Scientist: The target is a bacterial DUF488 domain-containing protein, with this sequence: MVESVSSRSKSLVDVFTAQFQYSGSDRLDITVKGQDPLGRYFAPSWYLVNEFKYRGLSKSKYKETYLLLMIKSREKHSQEWKELLARDKVTLVCFCKAGTFCHRLLLANFLEELGAVYKGERRLRDVR
The starting binder, a nanobody and our first reference, reads: EVQLVESGGGLVQAGGSLRLSCVASGIDVSRRQLAWYRQPPGNERDWVATIIREIGIYADSVKGRFTVSRDNAKNTLYLQMNSLEPEDTATYYCWDYRLEIWGQGTLVTVSS

Modelled complex:
């Protein structure tokens, strides 16, 4: 009997995004200075954040560079990426306001192409 | 079963161009992160380029010379290689990140 991934439909992690104040049990802090032992592998570099916020780096170049960091992160830290994808759900948090350009949305889209399901941005008061 | 089949390799002189194809079956190319890797003779596989949605991300050694793209109607990933150098000589492989599968490879030889 040959089992192949193509013979089974698998639903990987349900992914949400939220502002930093979200406090649910599925919270994953993906900020540069975050202390989450898993979230750190999905954070942008300090250099990238500084170039974008203070030195005029374009949104297009930020996106390109962040995605490169995620490609390299997955190659180097594949077990941590498998751990994330195996969760039931995760809420990616960073400091940006809802609806603004932010790496949490870039990561959510990245994960979708790996088989995760993006469920949208949580509002803080919707966490009940 | 999912398969990735590379083609378009061959012998080309330095400065020339070549377009590689990776025809997929069993997956929808438009919905996948896909990559090109290459293995130079006697060396390990090196990452070349990845396509994420419509964005191509490239290794420094090929940036500006290579372009990754896809044709959703043909379920095919492409690598357009321009300004080829002898150092680009390698077997080129297509890779699907979700299933972690390779194609069989297509050989590119760049002569000086």
């Amino acid at each position: 009997m040959v089992e192949s991934v193509s013979s089974r439909s698998k639903s990987l992690v349900d992914v949400f995004t939220a502002q930093f104040q979200y406090s649910g049990s599925d919270r994953l802090d993906i900020t540069v200075k975050g202390q989450d032992p898993l979230g750190r592998y999905f954070a942008p570099s300090w250099y990238l954040v500084n170039e974008f916020k203070y030195r005029g780096l374009s949104k297009s170049k930020y996106k390109e560079t962040y995605l490169l960091l995620m490609i390299k992160s997955r190659e180097k830290h594949s077990q941590e990426w498998k751990e994330l994808l195996a969760r039931d759900k995760v809420t990616l948090v960073c400091f940006c306001k809802a609806g603004t350009f932010c790496h949490r949305l870039l990561l959510a889209n990245f994960l979708e192409e790996l088989g995760a399901v993006y469920k949208g941005e949580r509002r803080l008061r919707d966490v009940r | 079963e999912v398969q990735l089949v590379e083609s378009g390799g061959g012998l080309v002189q330095a400065g020339g161009s070549l377009r590689l194809s990776c025809v997929a079956s069993g997956i929808d190319v438009s919905r996948r992160q896909l990559a090109w890797y290459r293995q130079p003779p006697g060396n390990e596989r090196d990452w070349v380029a990845t396509i994420i949605r419509e964005i191509g991300i490239y290794a420094d050694s090929v940036k500006g010379r290579f372009t990754v793209s896809r044709d959703n109607a043909k379920n095919t990933l492409y690598l357009q290689m321009n300004s080829l150098e002898p150092e680009d000589t390698a077997t080129y492989y297509c890779w699907d990140y979700r299933l972690e599968i390779w194609g069989q490879g297509t050989l590119v030889t760049v002569s000086s």
Numbering is sequential along each chain. Every verdict on binding here comes from a computed estimate of the interface, and the structures are modelled too; none of it is measured. The first design carries the substitution R53K, in CDR2. How does it compare with the reference?

Colleague: It is predicted to bind about as well, so the starting sequence remains the reference. R53 lies against target N109, forms salt bridges with target E112 and E113, and makes a hydrogen bond to E113 through its own backbone. K53 keeps that backbone bond and some contact with E113, but the modelled salt bridges are gone. Lysine is still positively charged, which may be enough beside two acidic residues.

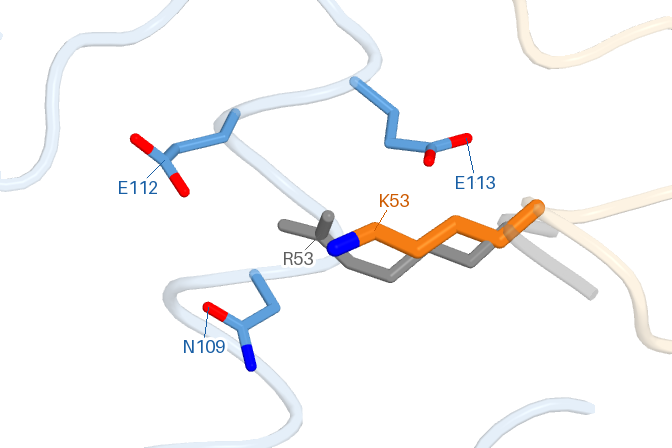
Close-up of R53K, with the old side chain in gray, the new one in orange and target residues N109, E112 and E113 in blue. Throughout, dashed lines are the polar contacts of just the one model drawn; the text goes by what most predictions agree on, which may be fewer bonds.

Scientist: Staying in CDR2, what does G56K do? It puts a long, charged side chain where there was none.

Colleague: It is a far poorer predicted binder, and the reference stands. G56 has no lasting contact with the target, so no direct interaction is being replaced. With K56, the model no longer settles on a reliable placement of the nanobody. The likely problem is the bulk and charge of lysine at a position that had only glycine, though the contacts can't confirm it.

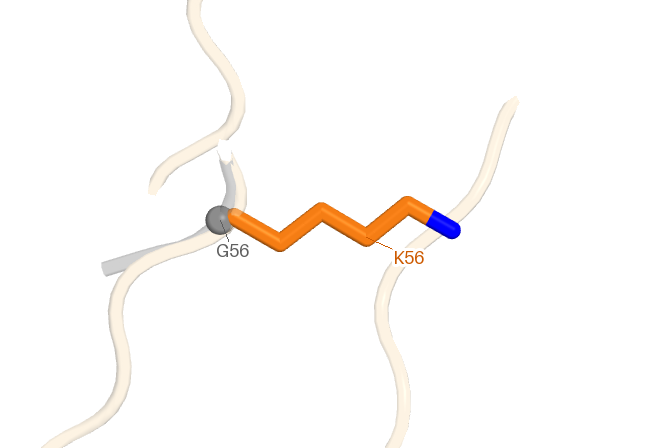
Close-up of G56K; no target residue is close enough to be drawn.

Scientist: Now CDR3. R98K keeps the positive charge and changes the side chain that carries it. What happens?

Colleague: Predicted binding weakens greatly, so R98 stays in the reference. The arginine rests against target L114 and G115, near one end of the interface. With K98 the predicted complex has no dependable arrangement, and those contacts can't be counted on. Since the charge is the same, positive charge alone doesn't seem to be what this position needs.

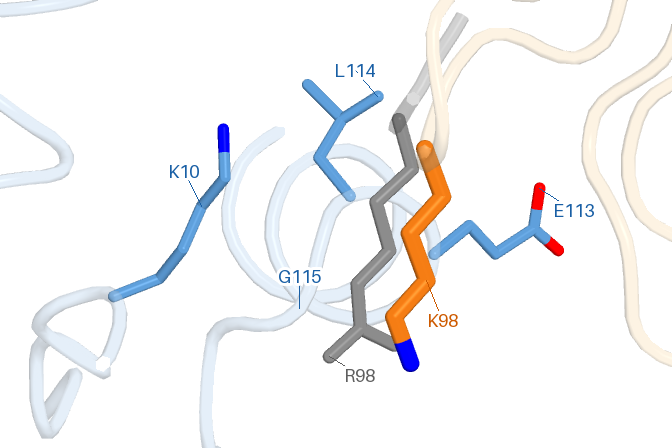
Close-up of R98K, with target residues K10, E113, L114 and G115.

Scientist: And R98E, which reverses the charge at the same position?

Colleague: That design is also predicted to bind far less well, and it is not carried forward. The starting contacts are the same ones, R98 against target L114 and G115, and E98 again leaves the model without a trustworthy pose. A negative charge close to target E113 is probably unwelcome, but lysine fails here too, so repulsion can't be the whole story for this position.

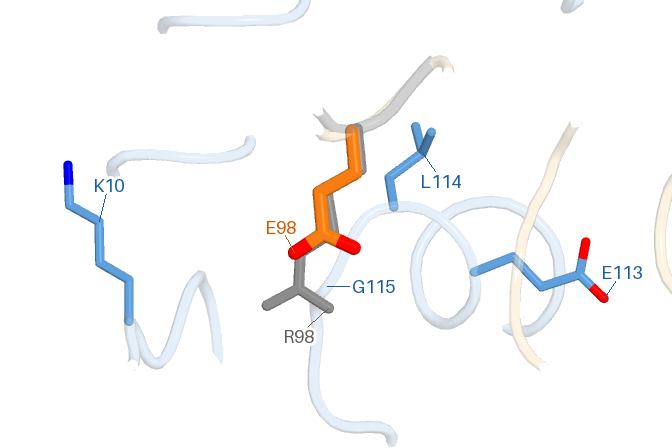
Close-up of R98E, the variant laid onto the earlier design's pose, with target residues K10, E113, L114 and G115.

Scientist: Next to it in CDR3 is L99. Does L99Y, a larger and more polar side chain, make a difference?

Colleague: Yes, it is a poorer predicted binder, so L99 is kept. Neither the leucine nor the tyrosine holds a lasting contact with the target, which means the contacts don't explain the drop. An indirect effect, such as a change in how the CDR3 loop sits, is possible but not shown.

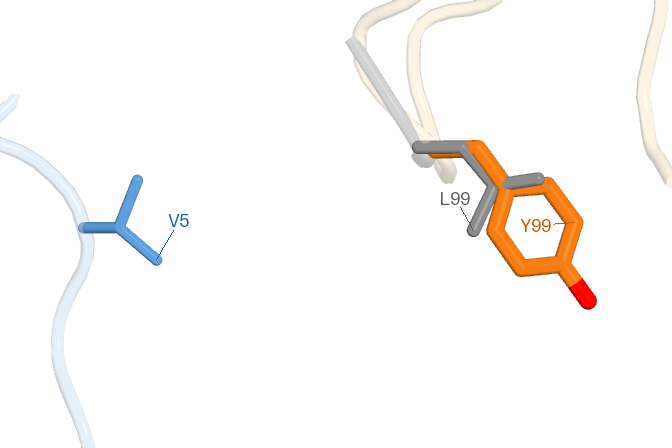
Close-up of L99Y, with target residue V5.

Scientist: Back in CDR2, I57 becomes tyrosine in I57Y. What does an aromatic ring do there?

Colleague: Very little: predicted binding is essentially unchanged, and the reference keeps I57. The isoleucine sits over target E64, L67, L68 and I71, a largely nonpolar stretch of helix, and Y57 covers the same four residues. Two contacts disappear nearby, Q33 with target L114 and I55 with target K63. Tyrosine is big enough to keep the surface covered, which may be why the result holds level.

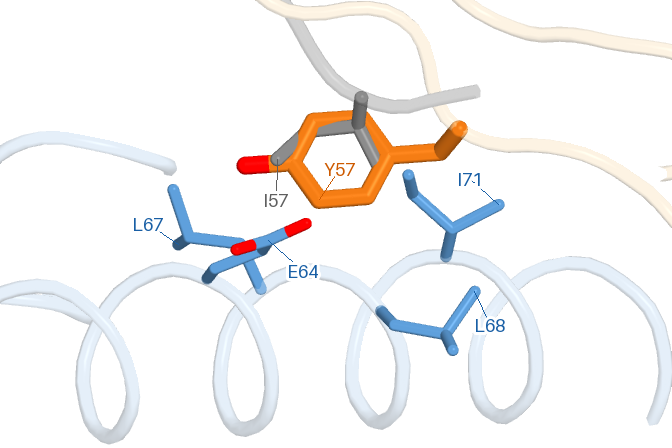
Close-up of I57Y, with target residues E64, L67, L68 and I71.

Scientist: The next design changes an acidic CDR3 residue, with E100Y. How does it fare?

Colleague: Much worse, by prediction, so E100 remains. In the reference it forms a salt bridge with target R74. Tyrosine has no negative charge to offer that arginine, and the model finds no reliable pose for the variant. Losing the charge pair is the plainest explanation.

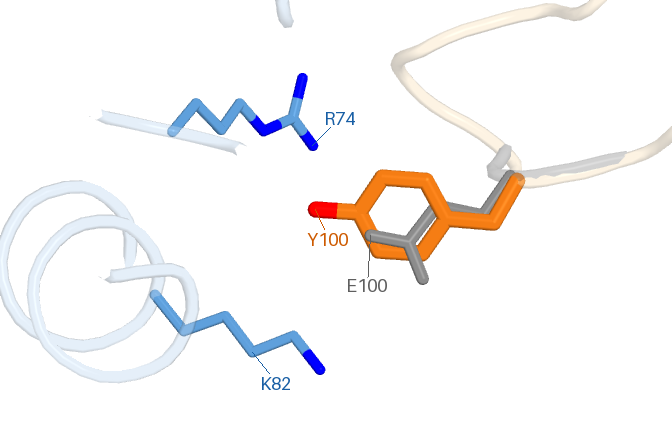
Close-up of E100Y, the variant laid onto the earlier design's pose, with target residues R74 and K82.

Scientist: What about L99W, a second aromatic at position 99?

Colleague: This one is predicted to weaken binding as well, and leucine stays. As with tyrosine, there is no lasting target contact before or after the change, so the contacts again leave the result unexplained. What the two designs share is a bulky aromatic in place of leucine, and neither is tolerated well.

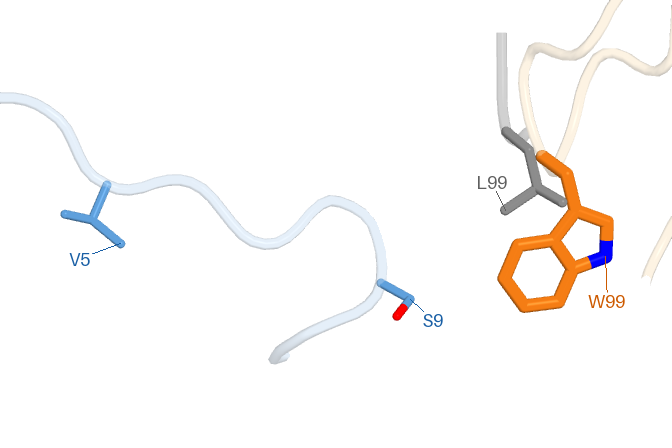
Close-up of L99W, with target residues V5 and S9.

Scientist: In CDR1, Q33R swaps a neutral polar side chain for a charged one. With acidic residues on the target nearby, where does that lead?

Colleague: To a far poorer predicted binder; Q33 stays for now. Its side chain hydrogen-bonds to the backbone of target F110 and touches F110, E113 and L114. R33 leaves the model with no convincing placement. Arginine could in principle pair with E113, but its size and charge may suit the nonpolar F110 and L114 poorly.

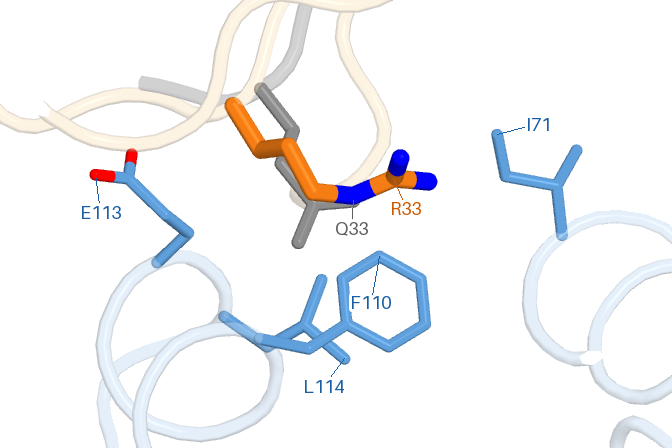
Close-up of Q33R, with target residues I71, F110, E113 and L114.

Scientist: I52F replaces one nonpolar CDR2 side chain with a larger, aromatic one. Is that any different?

Colleague: It is a better predicted binder and becomes the new reference. I52 touches target L67, I71 and F110. F52 keeps L67 and F110, gives up I71, and reaches N109 and E113 instead, while I55 loses its contact with target K63. The larger nonpolar ring probably suits a site that already includes leucine and phenylalanine.

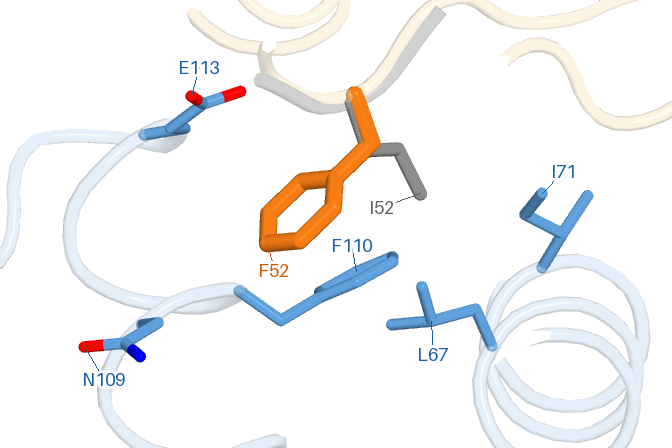
Close-up of I52F, with target residues L67, I71, N109, F110 and E113.

Scientist: On that F52 reference, Y97W trades one CDR3 aromatic for another. What changes?

Colleague: Nothing much in predicted strength, so Y97 stays in the reference. The tyrosine touches target R74 and L114, and its backbone hydrogen-bonds to R74. W97 still covers both residues but loses the backbone bond. Similar aromatic coverage may offset that loss, though the prediction doesn't separate the two effects.

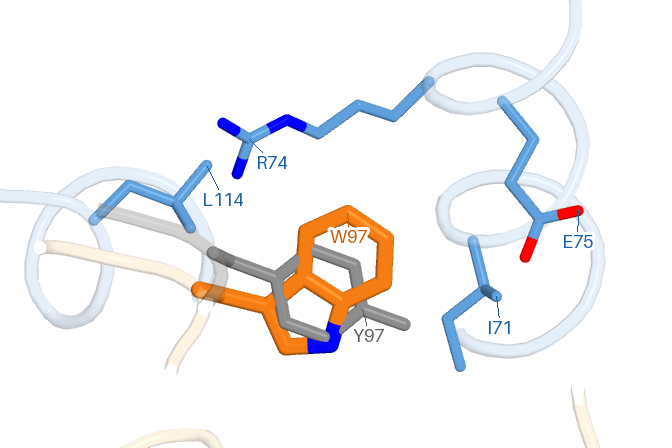
Close-up of Y97W, with target residues I71, R74, E75 and L114.

Scientist: Then Y97A, which removes the ring altogether?

Colleague: Predicted binding strengthens, and A97 joins F52 in the reference. The side-chain contacts with target R74 and L114 go, yet the backbone hydrogen bond to R74 remains. So the large aromatic doesn't appear to be needed here. Why its removal should help, rather than merely do no harm, isn't clear from the contacts.

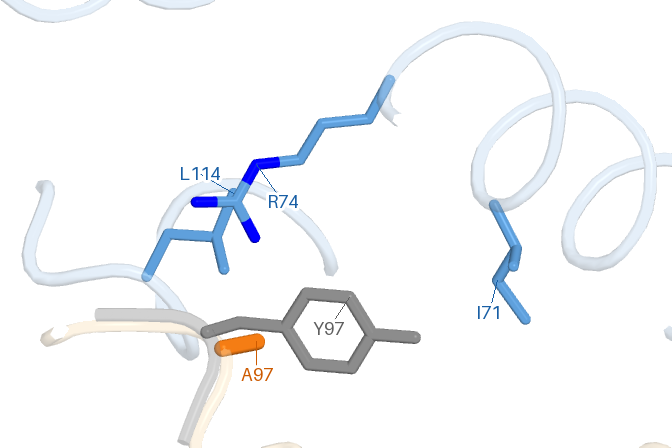
Close-up of Y97A, with target residues I71, R74 and L114.

Scientist: I57A makes a similar cut to alanine, this time in CDR2. Does it behave the same way?

Colleague: No, it is a far poorer predicted binder, and I57 is retained. In the current reference I57 lies on target L67, L68 and I71; A57 makes only faint contact with L68 and I71. Although I55 picks up target E64, R53 loses its contact with N109, its salt bridge with E112 and its backbone hydrogen bond to E113. Alanine is probably too small to cover this nonpolar surface, whereas the earlier tyrosine could.

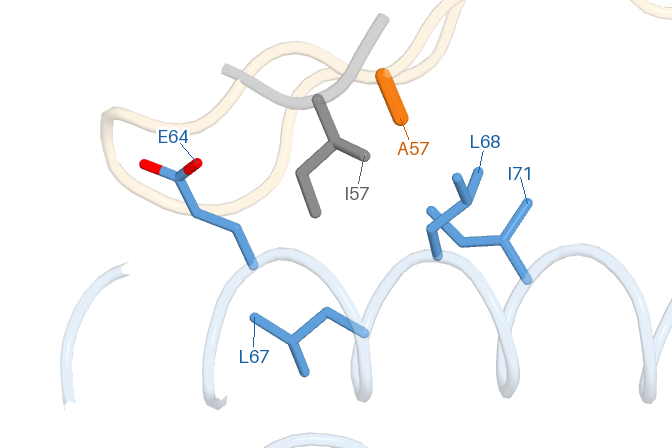
Close-up of I57A, with target residues E64, L67, L68 and I71.

Scientist: R53K comes up again, now with F52 and A97 in place. Does the new background alter the answer?

Colleague: It doesn't; the two are predicted to bind about equally, and R53 stays. The arginine now has a hydrogen bond to target N109 as well as its contact there, its salt bridges with E112 and E113, and its backbone bond to E113. K53 only grazes N109 and E113. So much lost contact with so little effect is something the model doesn't explain, beyond the positive charge being kept.

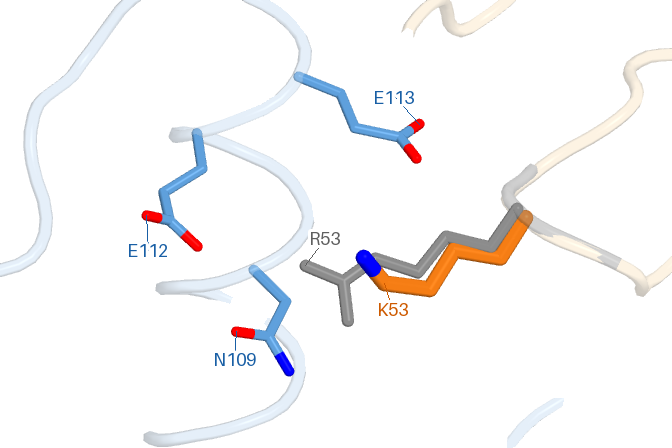
Close-up of R53K in the newer reference, with target residues N109, E112 and E113.

Scientist: And G56S, a much smaller addition at position 56 than lysine?

Colleague: It still makes a poorer predicted binder, so the glycine stays. Neither G56 nor S56 has a lasting target contact. Around it, I55 gains target L67 and E100 gains contact with target R74, while R53 loses its backbone bond to E113. The mixed changes don't settle the cause, but even a small side chain seems unwelcome here.

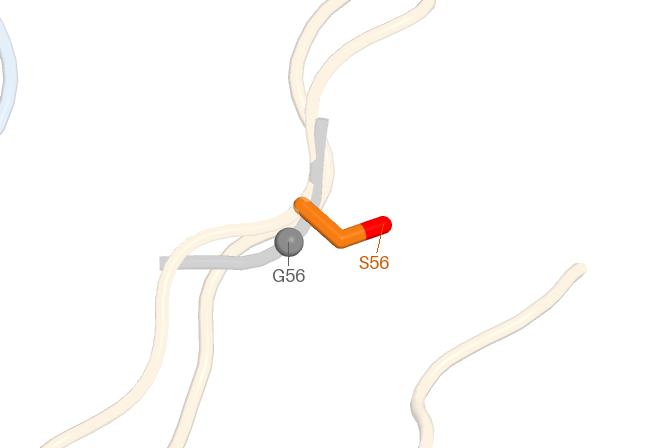
Close-up of G56S; no target residue is close enough to be drawn.

Scientist: Q33M returns to CDR1 with a flexible, nonpolar side chain. How does that compare?

Colleague: It is predicted to bind better and becomes the reference. Q33 in the previous reference touches target F110 and E113. M33 touches both, adds L114, and makes a backbone hydrogen bond to E113, while R53 loses its own backbone bond to that residue. An uncharged, nonpolar side chain is a natural match for F110 and L114.

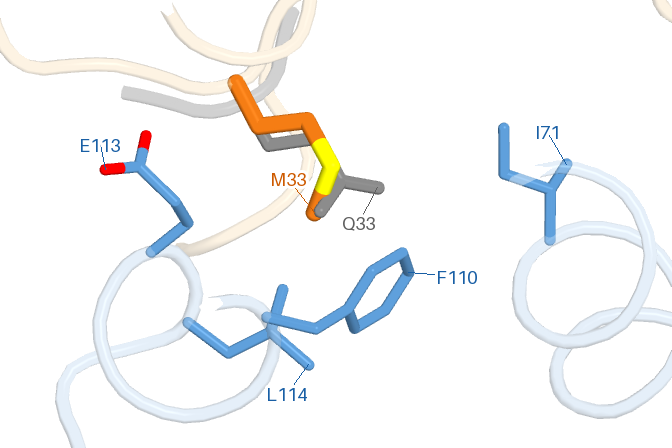
Close-up of Q33M, with target residues I71, F110, E113 and L114.

Scientist: Which design is the overall best, then?

Colleague: That last one, which combines I52F, Y97A and Q33M. It is a far better predicted binder than the starting nanobody, with a confidently modelled interface. Whether it binds in reality is unknown. Its sequence is: EVQLVESGGGLVQAGGSLRLSCVASGIDVSRRMLAWYRQPPGNERDWVATIFREIGIYADSVKGRFTVSRDNAKNTLYLQMNSLEPEDTATYYCWDARLEIWGQGTLVTVSS

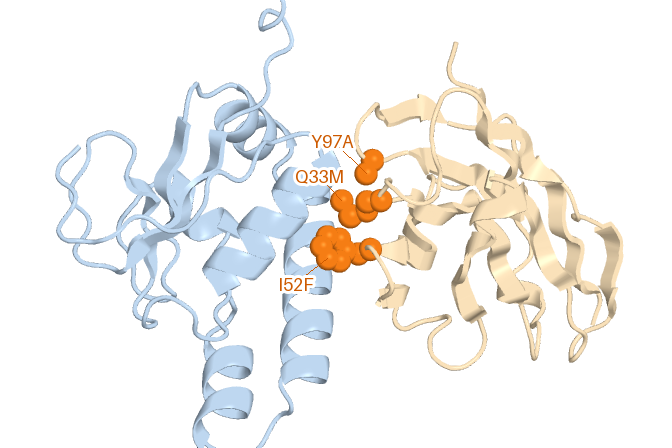
The whole final complex, with the target in pale blue, the binder in pale orange and the side chains that differ from the start as orange spheres.

Scientist: What does this target want from a binder?

Colleague: The predictions favor nonpolar cover over the helical surface formed by target L67, L68, I71, F110 and L114. Position 57 needs a side chain of some size: isoleucine and tyrosine do equally well, alanine does not. Position 52 favors phenylalanine over isoleucine, and position 33 favors methionine over glutamine, with arginine much worse.

Scientist: And the charged residues?

Colleague: E100 is best kept opposite target R74, although only tyrosine is tried in its place. Position 53 accepts arginine or lysine beside target E112 and E113; no uncharged residue is tested there. R98 is stricter, since neither lysine nor glutamate replaces it.

Scientist: What should a designer avoid?

Colleague: Side chains at position 56, where both serine and lysine hurt, and bulky aromatics at position 99, where leucine is preferred for reasons the contacts don't show. At position 97, a large ring isn't required: tryptophan only matches tyrosine, and alanine beats it while keeping the backbone bond to R74. Y37, W47, T50 and I55 also touch the target in the final model, but no substitution tests them, so their importance remains open.